# Tuning a minibinder against an archaeal DUF3303 domain-containing protein

Target sequence: MSESYKFFYSFNVLVENEKRFVEYMNNYGNPIMSKYCKNWRLFKQNNILAGDSIPEYIGYFDIENVEIFLNSKPPAEMQETIEQAALVSSDVKEWLGKEIASNI

Starting binder: SEREEAIARAKAALAFYIQFFAEDEEEAEEGLEELEKLSAKGLLEIIQAIRENYKELAEEKGFDEELMAKSLDENIEALKEVVKEEEEEQ

Backbone model:
């Protein structure tokens, strides 16, 4: 079986900026992320069913080649979209995850 | 190209400010339509105006001032080169 990786990230957004952030992502960010990222999703976390606190937002997309990903810069307009989102974000975390099990 | 990348980057930045400072979603849509019509010189002029007032804008929305200034300065520098090259070609 081939191994697959995803890039994951999480963050919080000030409550007064959430509406505008979601609007920005729907109107402008989504087309840019869709252009450059495979299987990108961004979730607003809702209810904590068990455990400790979790970040408000989590996003991820597929990585086809980990070495190239780690040694490359994103396209300029994607990089700018990420930087602008950072203006309103806090507690940003990023990590790689290797898929070890799936039901497809 | 470097010019196309600089313009695309600047448009992404300006789209963010349009979205956050528009009065409502309809105004944001109108602003995004106008954004696509802007020349590199037009983009530069607007971004410079934002840079001149960035602290007040950042305070209003709780944006990170240092990141905002850095992003605006990088866009201004890149756009100045595009405008210079376009003017030299005329």

All structures and outcomes here are computed rather than measured, and real binding may differ.

## 1. Gln19Phe

Problem: Binder Gln19, in helix 1, hydrogen-bonds to target Glu23 and Asn27 and rests against Tyr24. Does Gln19Phe outperform the baseline, here the starting design?

Solution: No, they are predicted to perform alike. The ring lies against all three residues but makes no hydrogen bonds, so packing may just offset the lost polar contacts. Gln19 stays.

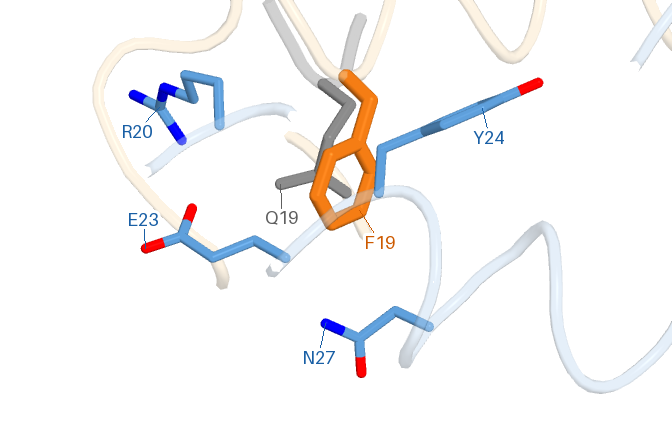
Gln19Phe, with the old side chain gray, the new one orange, and target Arg20, Glu23, Tyr24 and Asn27 blue. Each close-up shows one of several predicted models, with close polar atoms joined by dashes; the discussion ignores those that don't recur across predictions.

## 2. Ala13Val

Problem: Binder Ala13, in helix 1, touches target Glu80. Does the Ala13Val variant bind more tightly than the baseline?

Solution: No, predicted binding is essentially unchanged. Valine also reaches target Gln84, while binder Phe20 loses touch with target Asn17, perhaps an even trade. Alanine stays.

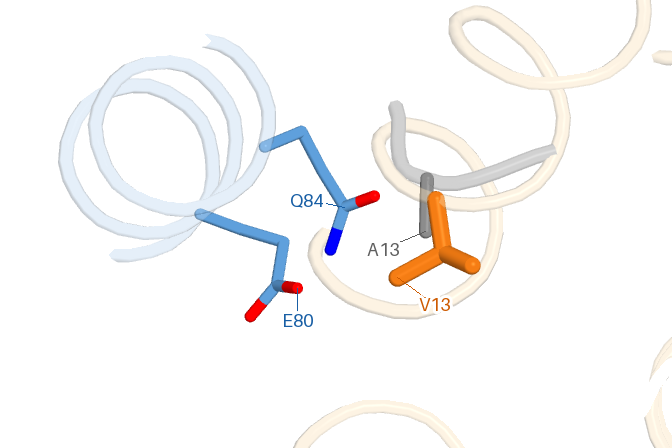
Ala13Val beside target Glu80 and Gln84.

## 3. Tyr17Asn

Problem: Binder Tyr17, in helix 1, only grazes target Gln84 and Leu87. Suppose Tyr17Asn were introduced: what would happen to binding?

Solution: Little change is expected. Asparagine just brushes Gln84, suggesting that neither side chain contributes much here. The baseline stands.

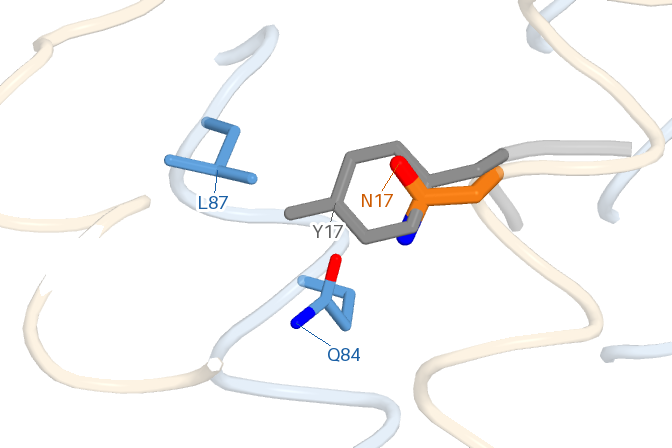
Tyr17Asn near target Gln84 and Leu87.

## 4. Tyr17Ile

Problem: What is the verdict on Tyr17Ile, which replaces the same lightly engaged tyrosine with a branched hydrocarbon?

Solution: Indifferent, with no real change predicted. Isoleucine makes no lasting contact with the target, which again suggests a tolerant position. Tyrosine remains.

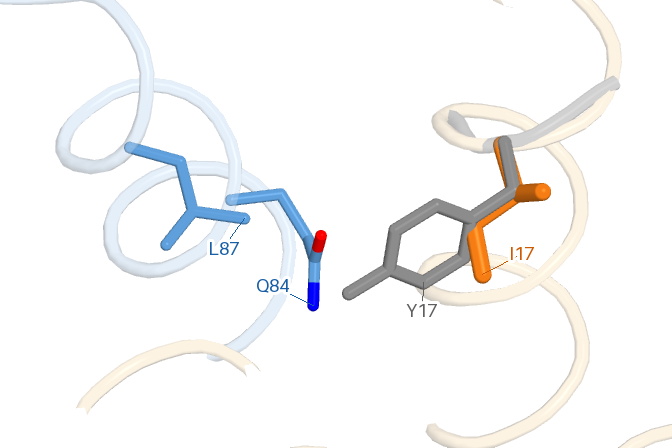
Tyr17Ile near target Gln84 and Leu87.

## 5. Ala13Arg

Problem: Ala13Arg puts a long, positive side chain where the binder's methyl group meets target Glu80. Does it disrupt association?

Solution: Yes, modelled association is disrupted, so alanine stays. Arginine forms salt bridges with target Glu80 and Glu83, but binder Ala12 and Ser71 lose hydrogen bonds to target Tyr28 and Glu80, respectively. Since valine is tolerated, arginine's length or charge probably unsettles its neighbors.

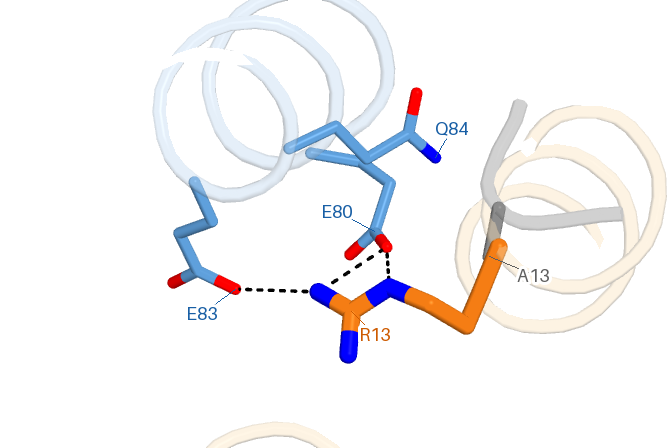
Ala13Arg with target Glu80, Glu83 and Gln84.

## 6. Leu67Ile

Problem: Binder Leu67, in helix 4, leans on target Ala86. Would Leu67Ile make binding worse or better?

Solution: Neither, according to the prediction. Isoleucine keeps that contact and adds target Leu87, but such similar hydrophobic side chains seem interchangeable here. The baseline is unchanged.

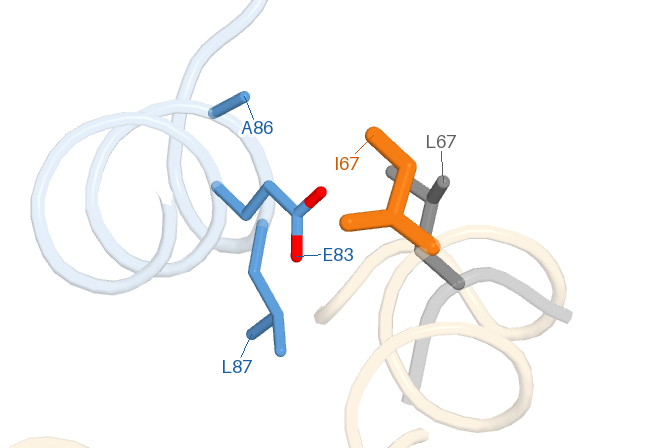
Leu67Ile with target Glu83, Ala86 and Leu87.

## 7. Glu23Asp

Problem: The binder's own Glu23, in a loop, hydrogen-bonds through its backbone to target Arg20. Does Glu23Asp outperform the baseline?

Solution: No, their computed performance is similar. Aspartate keeps the negative charge but only skims Arg20, so that hydrogen bond may matter little. Glutamate stays.

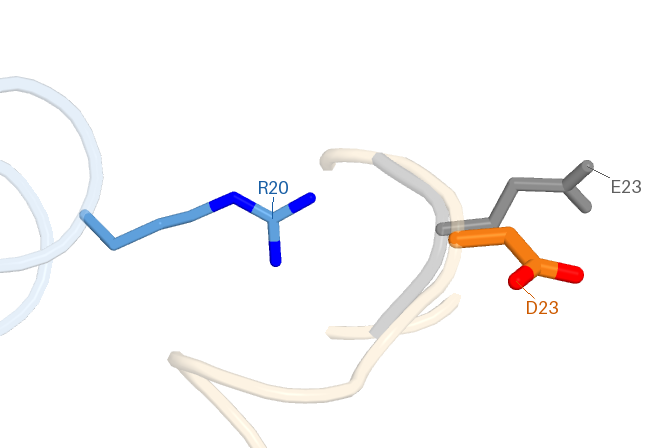
Binder Glu23Asp beside target Arg20.

## 8. Gln19Tyr

Problem: Binder Gln19 contacts target Glu23, Tyr24 and Asn27, and its backbone bonds to Arg20. Does the Gln19Tyr variant bind more tightly?

Solution: Yes, it is predicted to bind more tightly and becomes the baseline. Tyrosine packs as phenylalanine does, yet preserves the hydrogen bonds to Asn27 and Arg20. Binder Tyr17 and Glu25 also gain bonds to target Gln84 and Asn27, respectively. Because phenylalanine brings no benefit, the hydroxyl probably makes the difference.

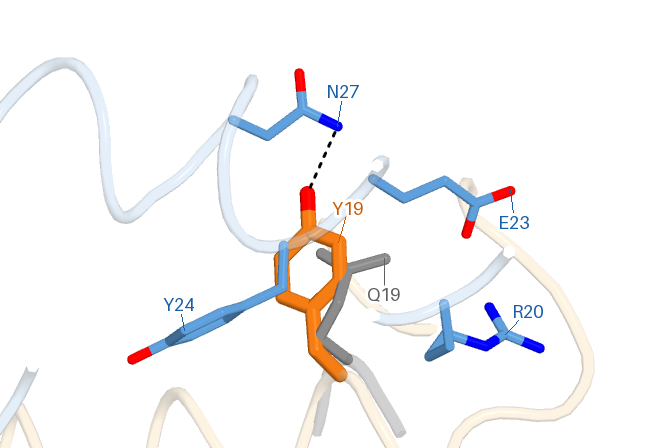
Gln19Tyr with target Arg20, Glu23, Tyr24 and Asn27.

## 9. Ala12Val, Glu25Leu, Gly42Glu and Ser71Asn

Problem: Binder Ala12 (helix 1) touches target Tyr28, Glu77 and Glu80. Glu25 (helix 2) bonds to target Asn27, Gly42 (helix 3) has no stable contact, and Ser71 (helix 4) bonds to target Glu80 and Gln84. What would Ala12Val, Glu25Leu, Gly42Glu and Ser71Asn do together?

Solution: Predicted binding hardly changes, and none is kept. Val12 adds target Ile32 and Thr81, Asn71 adds a bond to target Glu83, Leu25 gives up the Asn27 bond, and Glu42 remains unengaged. Gains and losses may cancel, but cannot be separated.

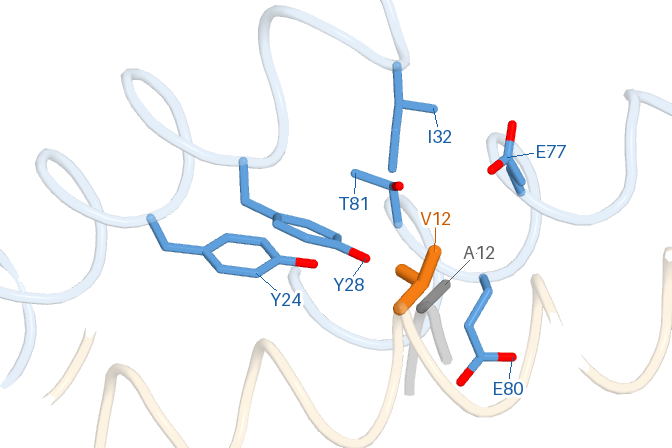
Ala12Val with target Tyr28, Ile32, Glu77, Glu80 and Thr81.

## 10. Ala12Arg

Problem: Binder Ala12 nestles among target Tyr28, Glu77 and Glu80. What is the verdict on Ala12Arg?

Solution: Unfavorable, with weaker predicted binding. Arginine makes salt bridges to both glutamates but leaves Tyr28, while binder Ala8 and Ala13 lose their packing on those glutamates. As at position 13, its bulk probably spoils a close fit. Alanine stays.

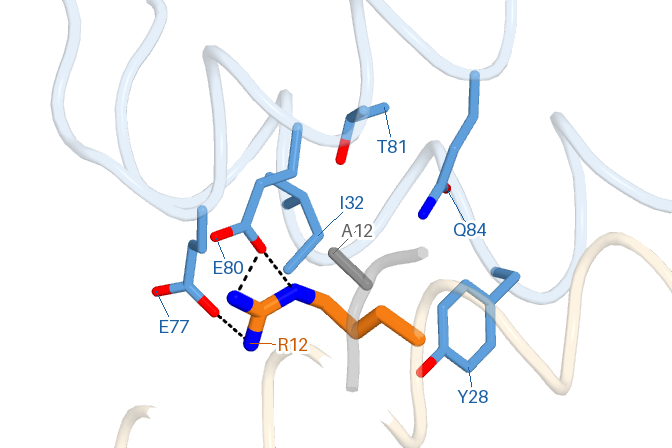
Ala12Arg with target Tyr28, Glu77 and Glu80.

## 11. Leu32Trp

Problem: Binder Leu32, in helix 2, sits against target Tyr28. Does Leu32Trp disrupt association?

Solution: Yes, association is predicted to suffer, and leucine stays. Tryptophan still meets Tyr28, but binder Tyr19 loses its packing against target Glu23 and its bond to Asn27. The large ring may push Tyr19 out of position.

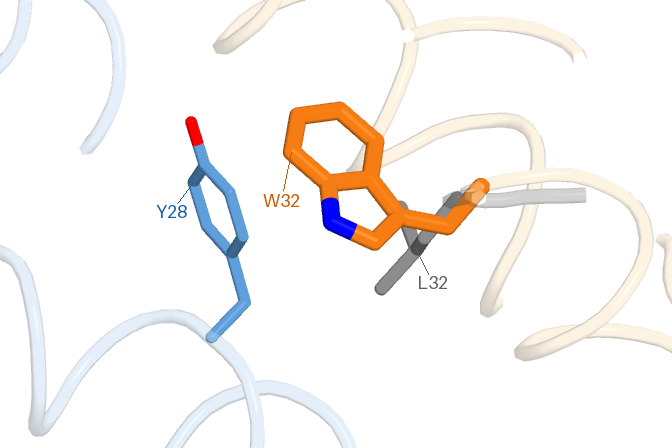
Leu32Trp beside target Tyr28.

## 12. Asp64Asn

Problem: Binder Asp64, in a loop, shares a backbone-to-backbone hydrogen bond with target Leu87. Would Asp64Asn make binding worse or better?

Solution: Neither, in the model. The bond survives the loss of charge, presumably because it uses only main-chain atoms. Aspartate remains.

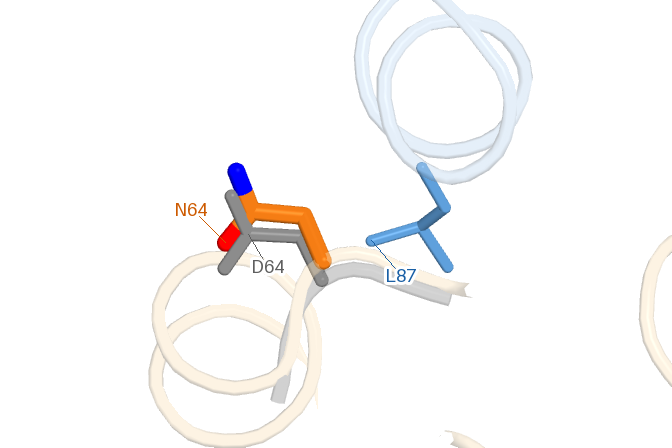
Asp64Asn beside target Leu87.

## 13. Asp64Val

Problem: Asp64Val places a hydrophobic side chain at that same backbone link to target Leu87. Does it outperform the baseline?

Solution: No, the two are expected to perform alike. Valine keeps the link and packs against Leu87, while binder Tyr17 loses its bond to target Gln84. Side-chain identity again seems secondary, and the baseline stands.

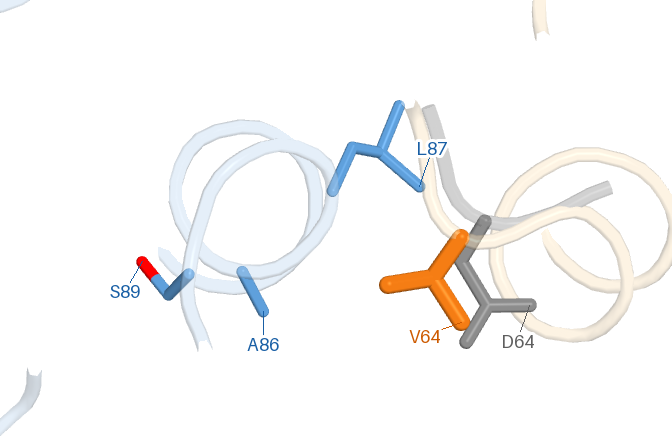
Asp64Val with target Ala86, Leu87 and Ser89.

## 14. Arg9Lys

Problem: Binder Arg9, in helix 1, lies against target Ala76 and forms a salt bridge with Glu80. Does Arg9Lys tighten binding?

Solution: No, computed binding is essentially unchanged. Lysine reproduces both interactions, suggesting that either long, positive side chain suits this acidic patch. Arginine stays.

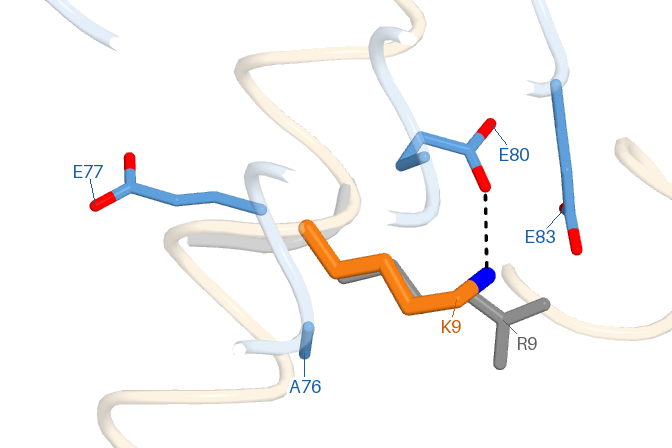
Arg9Lys with target Ala76, Glu77, Glu80 and Glu83.

## 15. Leu32Tyr

Problem: Suppose Leu32Tyr replaced the binder leucine that touches target Tyr28. What would happen to binding?

Solution: It is expected to weaken, so leucine remains. The Tyr28 contact persists, but binder Tyr19 loses its hydrogen bonds to target Arg20 and Asn27. Both aromatic substitutions disturb Tyr19, which points to limited room.

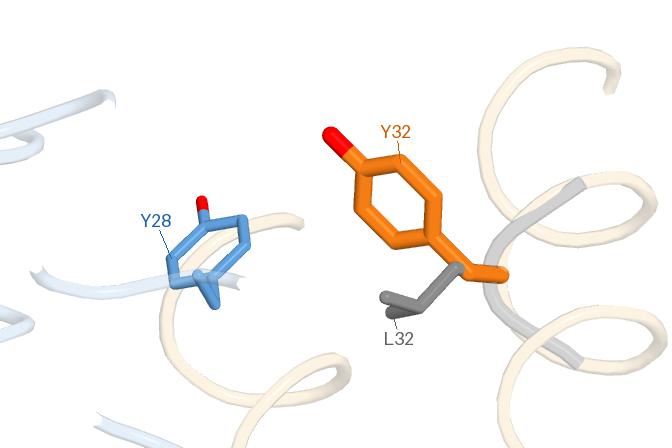
Leu32Tyr beside target Tyr28.

## 16. Phe20Gln

Problem: Binder Phe20, in helix 1, contacts target Asn17, Arg20, Phe21, Tyr24 and Val88. What is the verdict on Phe20Gln?

Solution: Favorable, with stronger predicted binding, and this becomes the baseline. Glutamine keeps only Asn17, now with a hydrogen bond. Meanwhile, target Tyr24 gains a bond to the backbone of binder Ala12 and packing from binder Ala15. Removing the ring may let helix 1 seat better, even though this residue touches less.

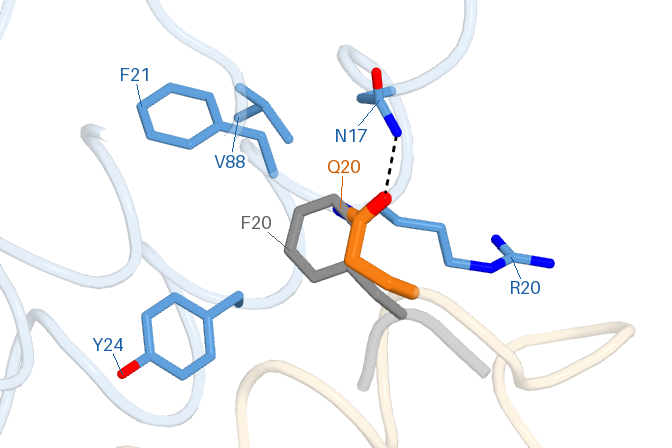
Phe20Gln with target Asn17, Arg20, Phe21, Tyr24 and Val88.

## 17. Arg9Tyr, Ala12His, Tyr19Val and Asp64Met

Problem: Binder Arg9 pairs with target Glu80, Ala12 meets target Tyr24 and Glu80, Tyr19 bonds to target Arg20 and Asn27, and Asp64 links to target Leu87. Do Arg9Tyr, Ala12His, Tyr19Val and Asp64Met together disrupt association?

Solution: Yes, predicted binding is far weaker, and all are discarded. The binder cannot be placed reliably, so its contacts are unknown. Losing the salt bridge, crowding position 12 and removing Tyr19 could each contribute, but no single substitution can be blamed.

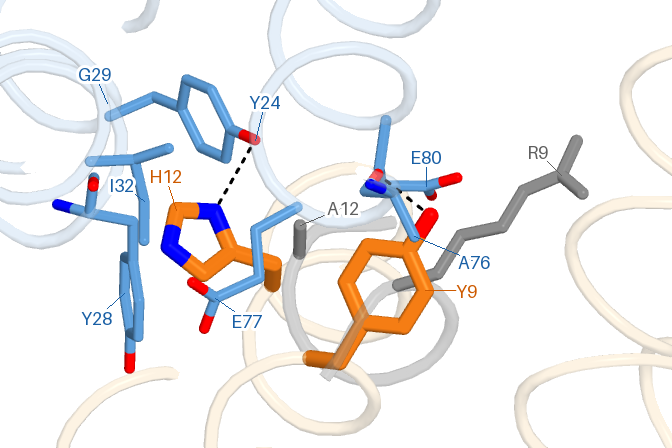
Ala12His and Arg9Tyr with target Tyr24, Tyr28, Ala76, Glu77 and Glu80.

## 18. Glu25Leu, Leu32Val, Gly62Asn and Leu67Lys

Problem: Binder Glu25 bonds to target Asn27 but sits near the like-charged target Glu23. Leu32 touches target Tyr28, loop residue Gly62 grazes target Leu14 and Leu87, and Leu67 meets target Ala86. Would Glu25Leu, Leu32Val, Gly62Asn and Leu67Lys make binding worse or better?

Solution: Better, by prediction, and all are kept. Leu25 rests against target Glu23 without charge repulsion, Asn62 hydrogen-bonds to target Glu16, and Val32 and Lys67 preserve the earlier contacts. Binder Tyr17 regains its bond to target Gln84. Less repulsion and added hydrogen bonding plausibly help, but credit belongs to the group: Glu25Leu also appears in trial 9, which brings no gain.

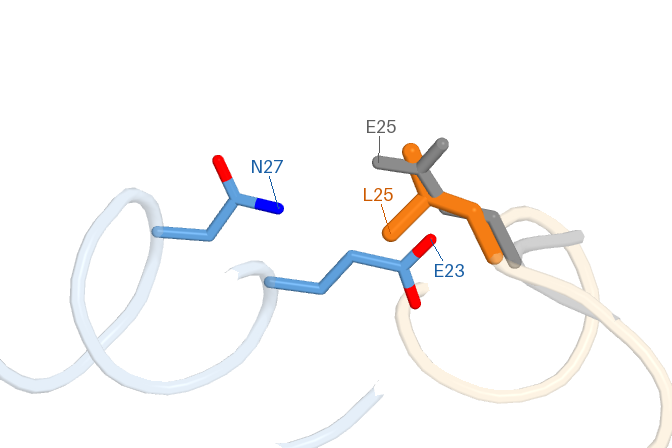
Glu25Leu with target Glu23 and Asn27.

## The final design

The best design comes from trial 18 and is predicted to bind far better than the start, with a confidently modelled interface. It carries Gln19Tyr, Phe20Gln, Glu25Leu, Leu32Val, Gly62Asn and Leu67Lys.

Final binder: SEREEAIARAKAALAFYIYQFAEDLEEAEEGVEELEKLSAKGLLEIIQAIRENYKELAEEKNFDEEKMAKSLDENIEALKEVVKEEEEEQ

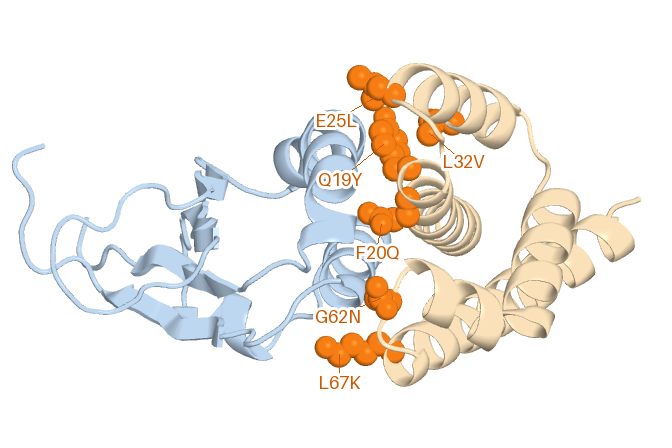
The final complex, with the target pale blue, the binder pale orange and the substituted side chains as orange spheres.

## What this target wants

The predictions favor an interface built around binder helix 1. Arginine or lysine at position 9 pairs with target Glu80, small residues at 12 and 13 allow a close approach, and Phe16, never varied, covers target Tyr24, Gln84, Leu87 and Val88. The clearest preferences are tyrosine at 19, which packs while bonding to target Asn27, and glutamine at 20, which bonds to target Asn17.

Around that helix, the predictions favor a combination of leucine at 25 beside target Glu23, a modest aliphatic residue at 32 against target Tyr28, asparagine at 62 reaching target Glu16, and lysine at 67 on target Ala86. Binder Ser71 supplies hydrogen bonds to target Glu80 and Gln84, while position 64 holds target Leu87 through its backbone and tolerates different side chains.

The substitutions to avoid are arginine at 12 or 13, despite the tempting salt bridges, and large aromatics at 32. Each weakens predicted binding, apparently at the expense of contacts made by other binder residues.